The target was an HTH AsnC-type domain-containing protein from Pseudomonadota. Its site combined a helix, the loop following it and an exposed strand edge, and the binder was a nanobody. All structures and outcomes were computed rather than measured, with each effect judged by comparing one predicted interface with another.

Target sequence: MSISLDASDRKILNLIQQDATLTHQDIAEQTGVSATSVWRRIKNLEEVGVIRGQVALLEPKKIGMQVCALISLRLVRHGEDTRVEFEDFIASRPEVMECYAVVGNYDYMLVVMVPTVEDYEVFLSRHLLSHALVASSNSSFTLRRVKYTTAHSLNM

Starting nanobody: EVQLVESGGGTVQPGGSLRLSCEVSGTFLGIYNMGWDRQAPGKQRELVATILRDGDTTYADSVKGRFAISRDKDKNTVYLEMNNLKPEDTAVYYCDVIVQIGEDFTFERSWGQGTQVTVSS

Structure prediction before any mutation:
């Protein structure tokens, strides 16, 4: 399996990360790569997994998600069985938008989105803090999401 | 700082009953979850029962129908009524609470020193 990206691949990816509705011809005109080559390169990038898929991005507040909290967690103990158990639990929770294993005084950092503060308290008390592996948590409510992007700059 | 005082352990015959209690005191903003863990010799500590702020309860499969958890909110006390005790229930039982310790939504789990329960035939 090869994941090597040449200059043409990088130009194409830079464009489609911003606007996936561009036709192959639109991309060809902007990159100087033939439309046939654009099609072939995109197909290959999908096949090898560099392009994971395409999805619509929603505005959380417009679909009623008024609360976004950042949660730092510490587990009571560590080990492979503990890691698998906890991460399976996290995968089961739709409230959890992101979960990062981190180093330092905490073991994980979560991004949680729910409709209301009451929904957050329910998630916290019934699901997160009730999990036997959670030793401590700290929550920070966000005021607003200042920047959010999925686009990587491929100039290097 | 949180202090946990457990009581009620002891030795009983199979089929017997015990009632554990745990009083929570000290400095905290509120108590969220209360419960009991146990640790048998040579085994990892396991969660036995939990009671949430709203009164909902959960139990380990091995104790369902035999154990009942309850709380007295006025006394910050959690109880575990253990009925139809079996030799497999022999363990040190630990009070297990989650308290809010900061206005910034900081929560910490604390355990008591443990109380021995022995079921011998």
């Amino acid at each position: 399996m090869s994941i090597s990206l040449d200059a043409s691949d990088r130009k194409i990816l830079n464009l489609i990360q911003q606007d996936a509705t561009l036709t192959h011809q639109d991309i060809a005109e902007q990159t100087g790569v033939s439309a046939t080559s654009v099609w072939r390169r995109i197909k290959n990038l999908e096949e090898v997994g560099v392009i994971r898929g395409q999805v619509a991005l929603l505005e959380p507040k417009k679909i009623g998600m008024q609360v976004c909290a950042l949660i730092s967690l510490r587990l009571v103990r560590h080990g492979e069985d503990t890691r698998v158990e906890f991460e399976d639990f996290i995968a089961s929770r739709p409230e959890v938008m992101e979960c990062y294993a981190v180093v330092g005084n905490y073991d994980y950092m979560l991004v949680v989105m729910v409709p209301t503060v009451e929904d957050y308290e329910v998630f916290l008390s019934r699901h997160l803090l009730s999990h036997a592996l959670v030793a401590s948590s700290n929550s920070s409510f966000t005021l607003r999401r200042v920047k959010y992007t999925t686009a990587h700059s491929l100039n290097m | 700082e949180v202090q946990l005082v457990e009581s009620g352990g002891g030795t009983v015959q199979p089929g017997g009953s015990l009632r554990l209690s745990c009083e929570v005191s000290g400095t905290f903003l509120g108590i969220y979850n209360m419960g009991w863990d146990r640790q048998a010799p040579g085994k990892q500590r396991e969660l036995v029962a939990t009671i949430l702020r709203d009164g909902d309860t959960t139990y380990a499969d091995s104790v369902k129908g035999r154990f009942a958890i309850s709380r007295d909110k006025d006394k910050n006390t959690v109880y575990l009524e253990m009925n139809n005790l079996k030799p497999e229930d022999t363990a040190v039982y630990y009070c297990d609470v989650i308290v809010q310790i900061g206005e910034d939504f900081t929560f910490e789990r604390s355990w008591g020193q443990g109380t021995q329960v022995t079921v011998s035939s």

Residues are numbered sequentially along each chain, not by an antibody scheme. At the start, the binder's CDR3 ran beside the target strand, with F105, F107 and R109 making backbone hydrogen bonds to target S139, S137 and A135, respectively. Binder R109 also bonded to the backbone of the target loop, while binder Y32, I98 and F107 gathered around target L129. Along the helix, binder N33 bonded to the backbone of target S125, and salt bridges joined binder R53 to target E121 and binder D54 and D56 to target R126.

The first candidate carried the binder edits I98→L, D104→G and R109→K, and its predicted binding was far weaker. No reliable pose emerged. Lysine keeps arginine's charge but lacks its broad array of hydrogen-bond donors, so it may have failed to hold the backbone of target L129, H131, A132 and V134. The starting design remained the running best.

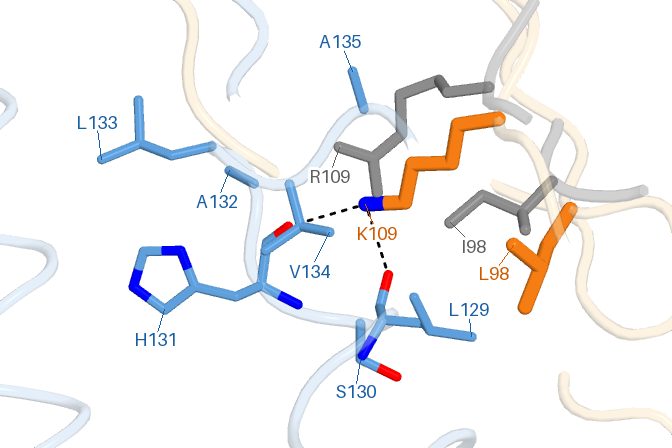
R109→K and I98→L beside target L129 through A135, with old side chains in gray, new ones in orange and target residues in blue. Only one of the repeated predictions is pictured each time, with dashes for its possible hydrogen bonds; the text counts only contacts that most of the models share.

L52→T, D56→Y and F105→W gave a better predicted binder, which became the running best. Tryptophan kept the contacts with target S139 and F141 and extended to Y120 and L124, plausibly covering more nonpolar surface. Binder T52 touched target S125 as well as R126, the new tyrosine lay against R126 in place of a salt bridge, and binder N33 gained a hydrogen bond to target S130. No single edit could be credited.

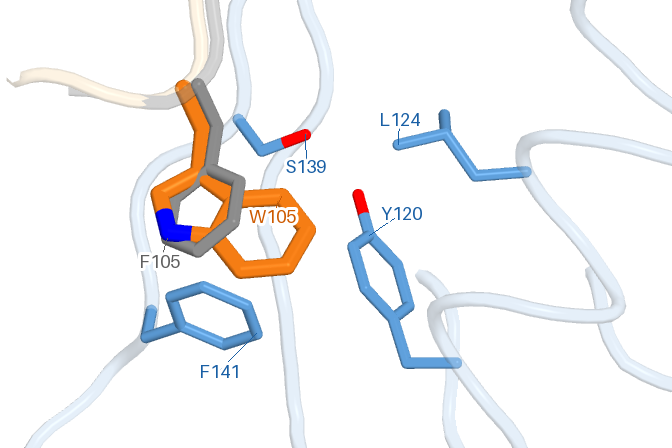
F105→W with target Y120, L124, S139 and F141.

The combination of I98→T, E108→R and R109→E was computed to be highly unfavorable. The binder could not be placed with confidence. A carboxylate at binder position 109 cannot donate hydrogen bonds to backbone carbonyls, and threonine at 98 offers less nonpolar surface to target L129, so both were plausible liabilities.

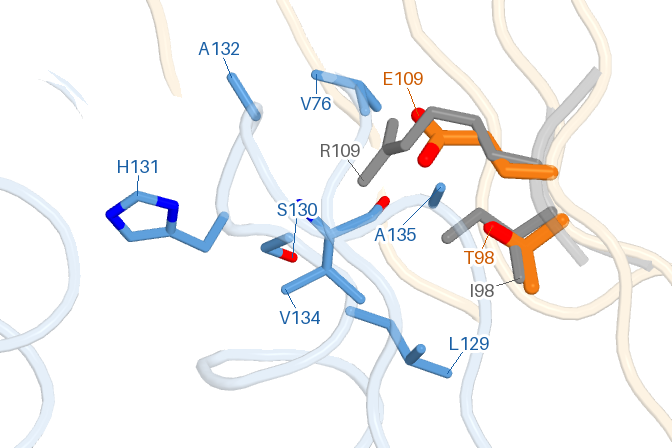
R109→E and I98→T, overlaid on the earlier pose, near target V76, L129, H131 and V134.

With Y32→D, N33→H and W105→Y, predicted binding was weaker. Binder D32 gained a hydrogen bond to target S125, and binder Y105 gained one to target E121 while losing touch with Y120. Histidine rested against target L129 but gave up asparagine's bonds to S125 and S130. The new polar contacts apparently did not repay the losses.

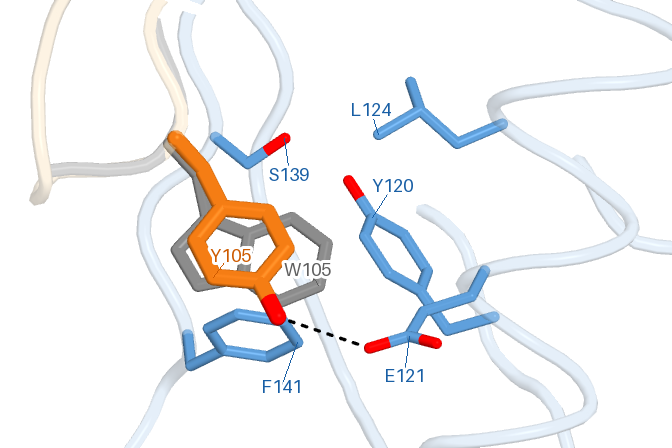
W105→Y among target Y120, E121, L124, S139 and F141.

I98→D, T106→Q and F107→P were expected to reduce affinity greatly. There was no dependable pose to inspect, but proline lacks the backbone NH used in strand pairing and probably disrupted the link to target S137. Aspartate would also have put a charge where isoleucine had met the nonpolar target L129.

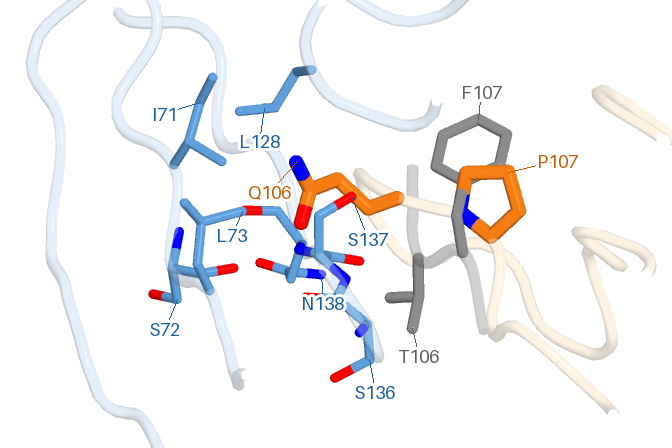
F107→P and T106→Q, superimposed on the earlier pose, with target residues including S136, S137 and N138.

The candidate bearing T52→G, D54→E and F107→V was a much poorer predicted binder. Neither G52 nor E54 of the binder held a steady contact, so packing on the helix and the salt bridge to target R126 disappeared, even though glutamate kept the charge. Valine preserved the backbone bond to target S137 and still met L129, but no longer reached L124. Side-chain length seemed to matter in both regions.

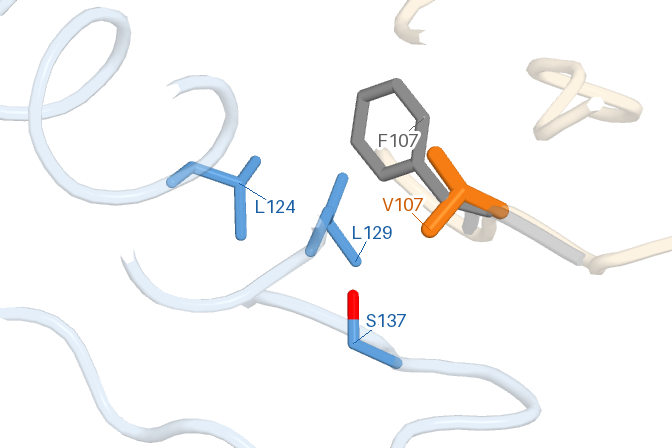
F107→V beside target L124, L129 and S137.

Y32→R, Y56→G and I98→V were computed to be unfavorable. Arginine formed a salt bridge with target E121, and valine still touched target L129, but glycine left nothing in place of the ring against target R126. That loss may have outweighed the added charge pair.

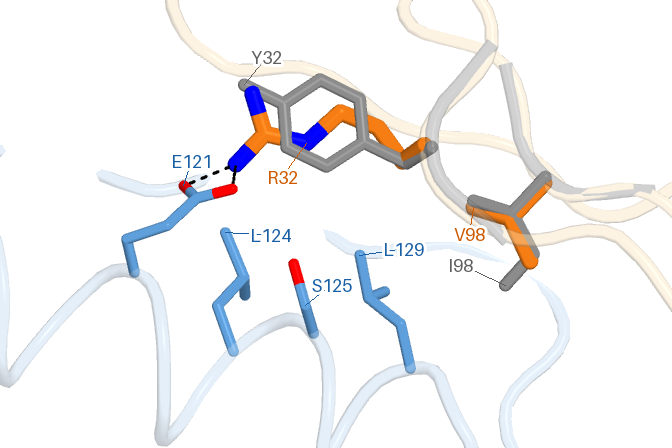
Y32→R and I98→V with target E121, L124, S125 and L129.

After L29→Y and T58→I, predicted binding was stronger, and both edits were carried forward. Binder position 29 made no lasting contact before or after, and isoleucine only grazed target R126 and S130. Elsewhere, binder W105 reached target V117, while binder N33 lost its bond to target S130 and binder L47 its contact with target A132. These shifts did not clearly explain the gain.

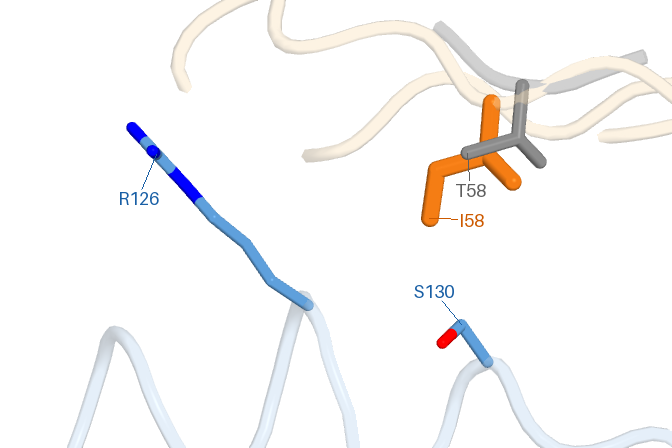
T58→I near target R126 and S130.

Y32→R, N33→S and T106→N made for a far poorer predicted binder. Arginine again paired with target E121, but gave up tyrosine's packing against S125 and L129. The shorter serine lost the bond to the backbone of target S125, and binder N106 touched target N138 without threonine's hydrogen bond. A salt bridge appeared to be a poor exchange for these contacts.

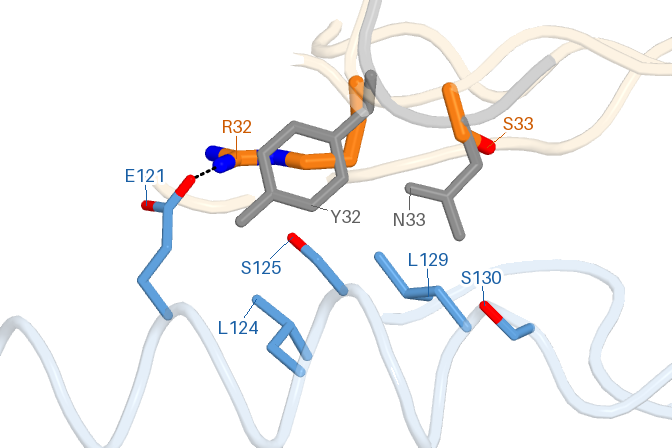
Y32→R and N33→S beside target E121, L124, S125, L129 and S130.

For W105→T, T106→L and R109→W, predicted binding was much weaker. The modelled complex was too uncertain to read. The edits removed the ring covering target L124 and F141, the hydroxyl near N138 and the arginine engaging the loop, any of which could have mattered.

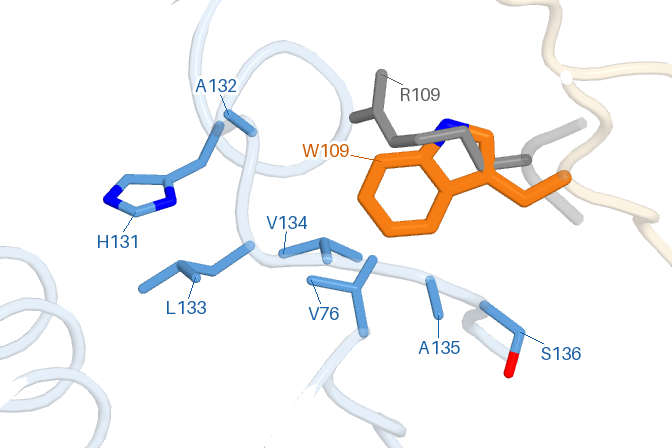
R109→W, placed on the earlier pose, with target V76 and H131 through S136.

The edits N33→T, D104→T and W105→L were expected to reduce affinity sharply. Leucine retained the backbone bond to target S139 and the contact with F141, but not those with V117, Y120 and L124. Binder T33 merely brushed target S125, and binder T104 had no stable partner. Strand pairing evidently needed support from the side chains.

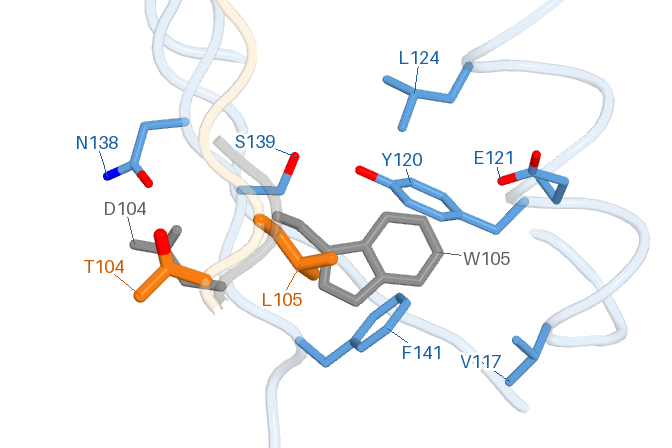
W105→L and D104→T with target V117, Y120, L124, N138, S139 and F141.

Y32→P, V99→A and G102→S were computed to be favorable, and this candidate became the running best. None of the new residues touched the target steadily, and proline surrendered tyrosine's contacts with target E121, S125 and L129. However, binder E108 gained a salt bridge to target R74, binder R53 met target S125, and binder D104 made a backbone hydrogen bond to target N138, although binder W105 left target V117. The benefit may have been indirect, arising from the shape of the binder's loops.

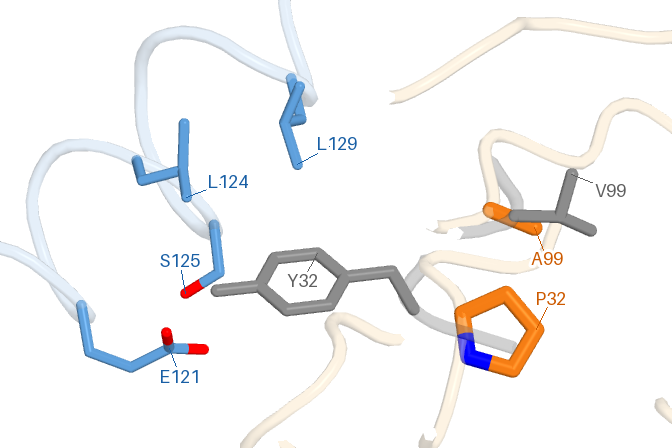
Y32→P and V99→A with target E121, L124, S125 and L129.

Introducing T52→E, I98→S and R109→F left predicted binding far weaker. No trustworthy arrangement of the chains was found. Phenylalanine cannot supply arginine's side-chain hydrogen bonds to the target loop, and serine would cover little of target L129, which offered a likely but unproven explanation.

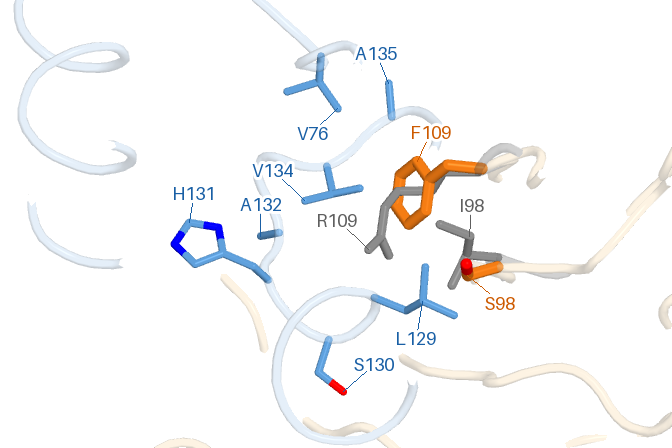
R109→F and I98→S, overlaid on the earlier pose, near target V76, L129, H131 and V134.

The candidate with Y56→F, I58→W and D104→E was a poorer predicted binder. Phenylalanine still lay against target R126, and glutamate kept the backbone bond to target N138. Binder W58 lacked isoleucine's glancing contacts, and binder W105 lost its packing against target S139. Such modest differences left the cause unclear.

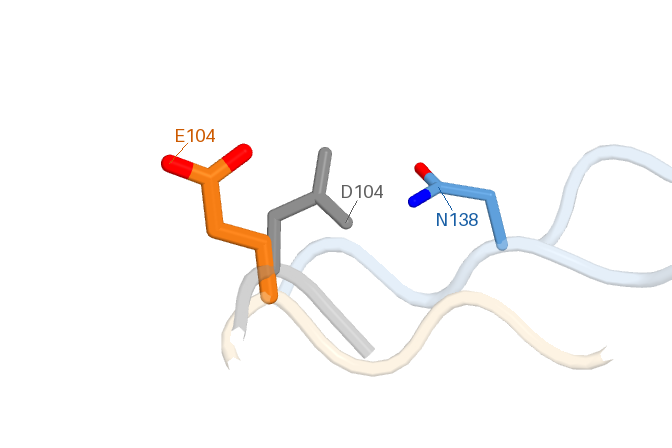
D104→E beside target N138.

Together, T52→S, F107→I and R109→F were computed to be strongly unfavorable. The binder's position was again unresolved. Losing both the aromatic ring over target L124 and L129 and the donors to the target loop presumably undermined the grip of CDR3.

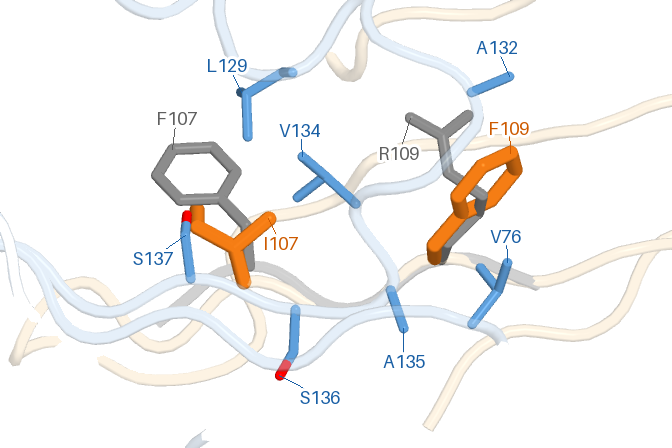
R109→F and F107→I, superimposed on the earlier pose, with target V76, L129, A132 and V134 through S137.

The best design overall combined L29→Y, Y32→P, L52→T, D56→Y, T58→I, V99→A, G102→S and F105→W. Its predicted binding was far stronger than that of the starting nanobody, and its interface was modelled with confidence.

Final sequence: EVQLVESGGGTVQPGGSLRLSCEVSGTFYGIPNMGWDRQAPGKQRELVATITRDGYTIYADSVKGRFAISRDKDKNTVYLEMNNLKPEDTAVYYCDVIAQISEDWTFERSWGQGTQVTVSS

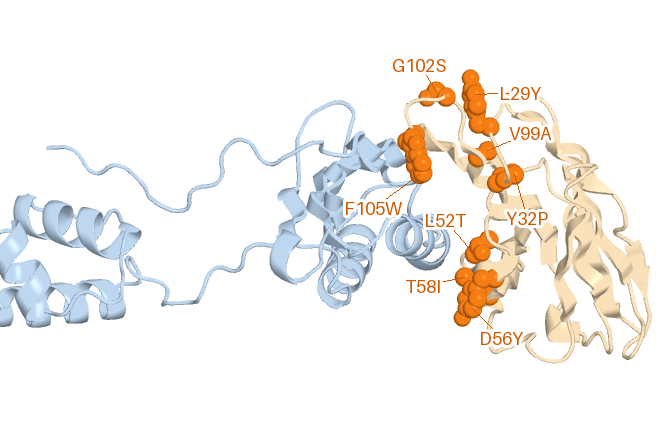
The whole final complex, with the target in pale blue, the binder in pale orange and side chains that differ from the start as orange spheres.

Because edits always came in groups, the preferences at single positions remained inferences. The predictions favored a CDR3 paired with the target strand from A135 to S139, carrying a large aromatic at binder 105 over target L124 and F141, phenylalanine at binder 107 and isoleucine at 98 against target L129, and arginine at binder 109 to bond with the loop backbone. Binder T106 and E108 supplied polar partners for target N138 and R74. Along the helix, the predictions favored binder N33 for the backbone of target S125, binder R53 for target E121, and binder T52, D54 and Y56 around target R126, whereas the contacts of binder Y32 were dispensable. They argued against replacing binder R109 or N33, putting proline in the paired strand, making binder 98 polar, or shrinking the aromatics at binder 105 and 107.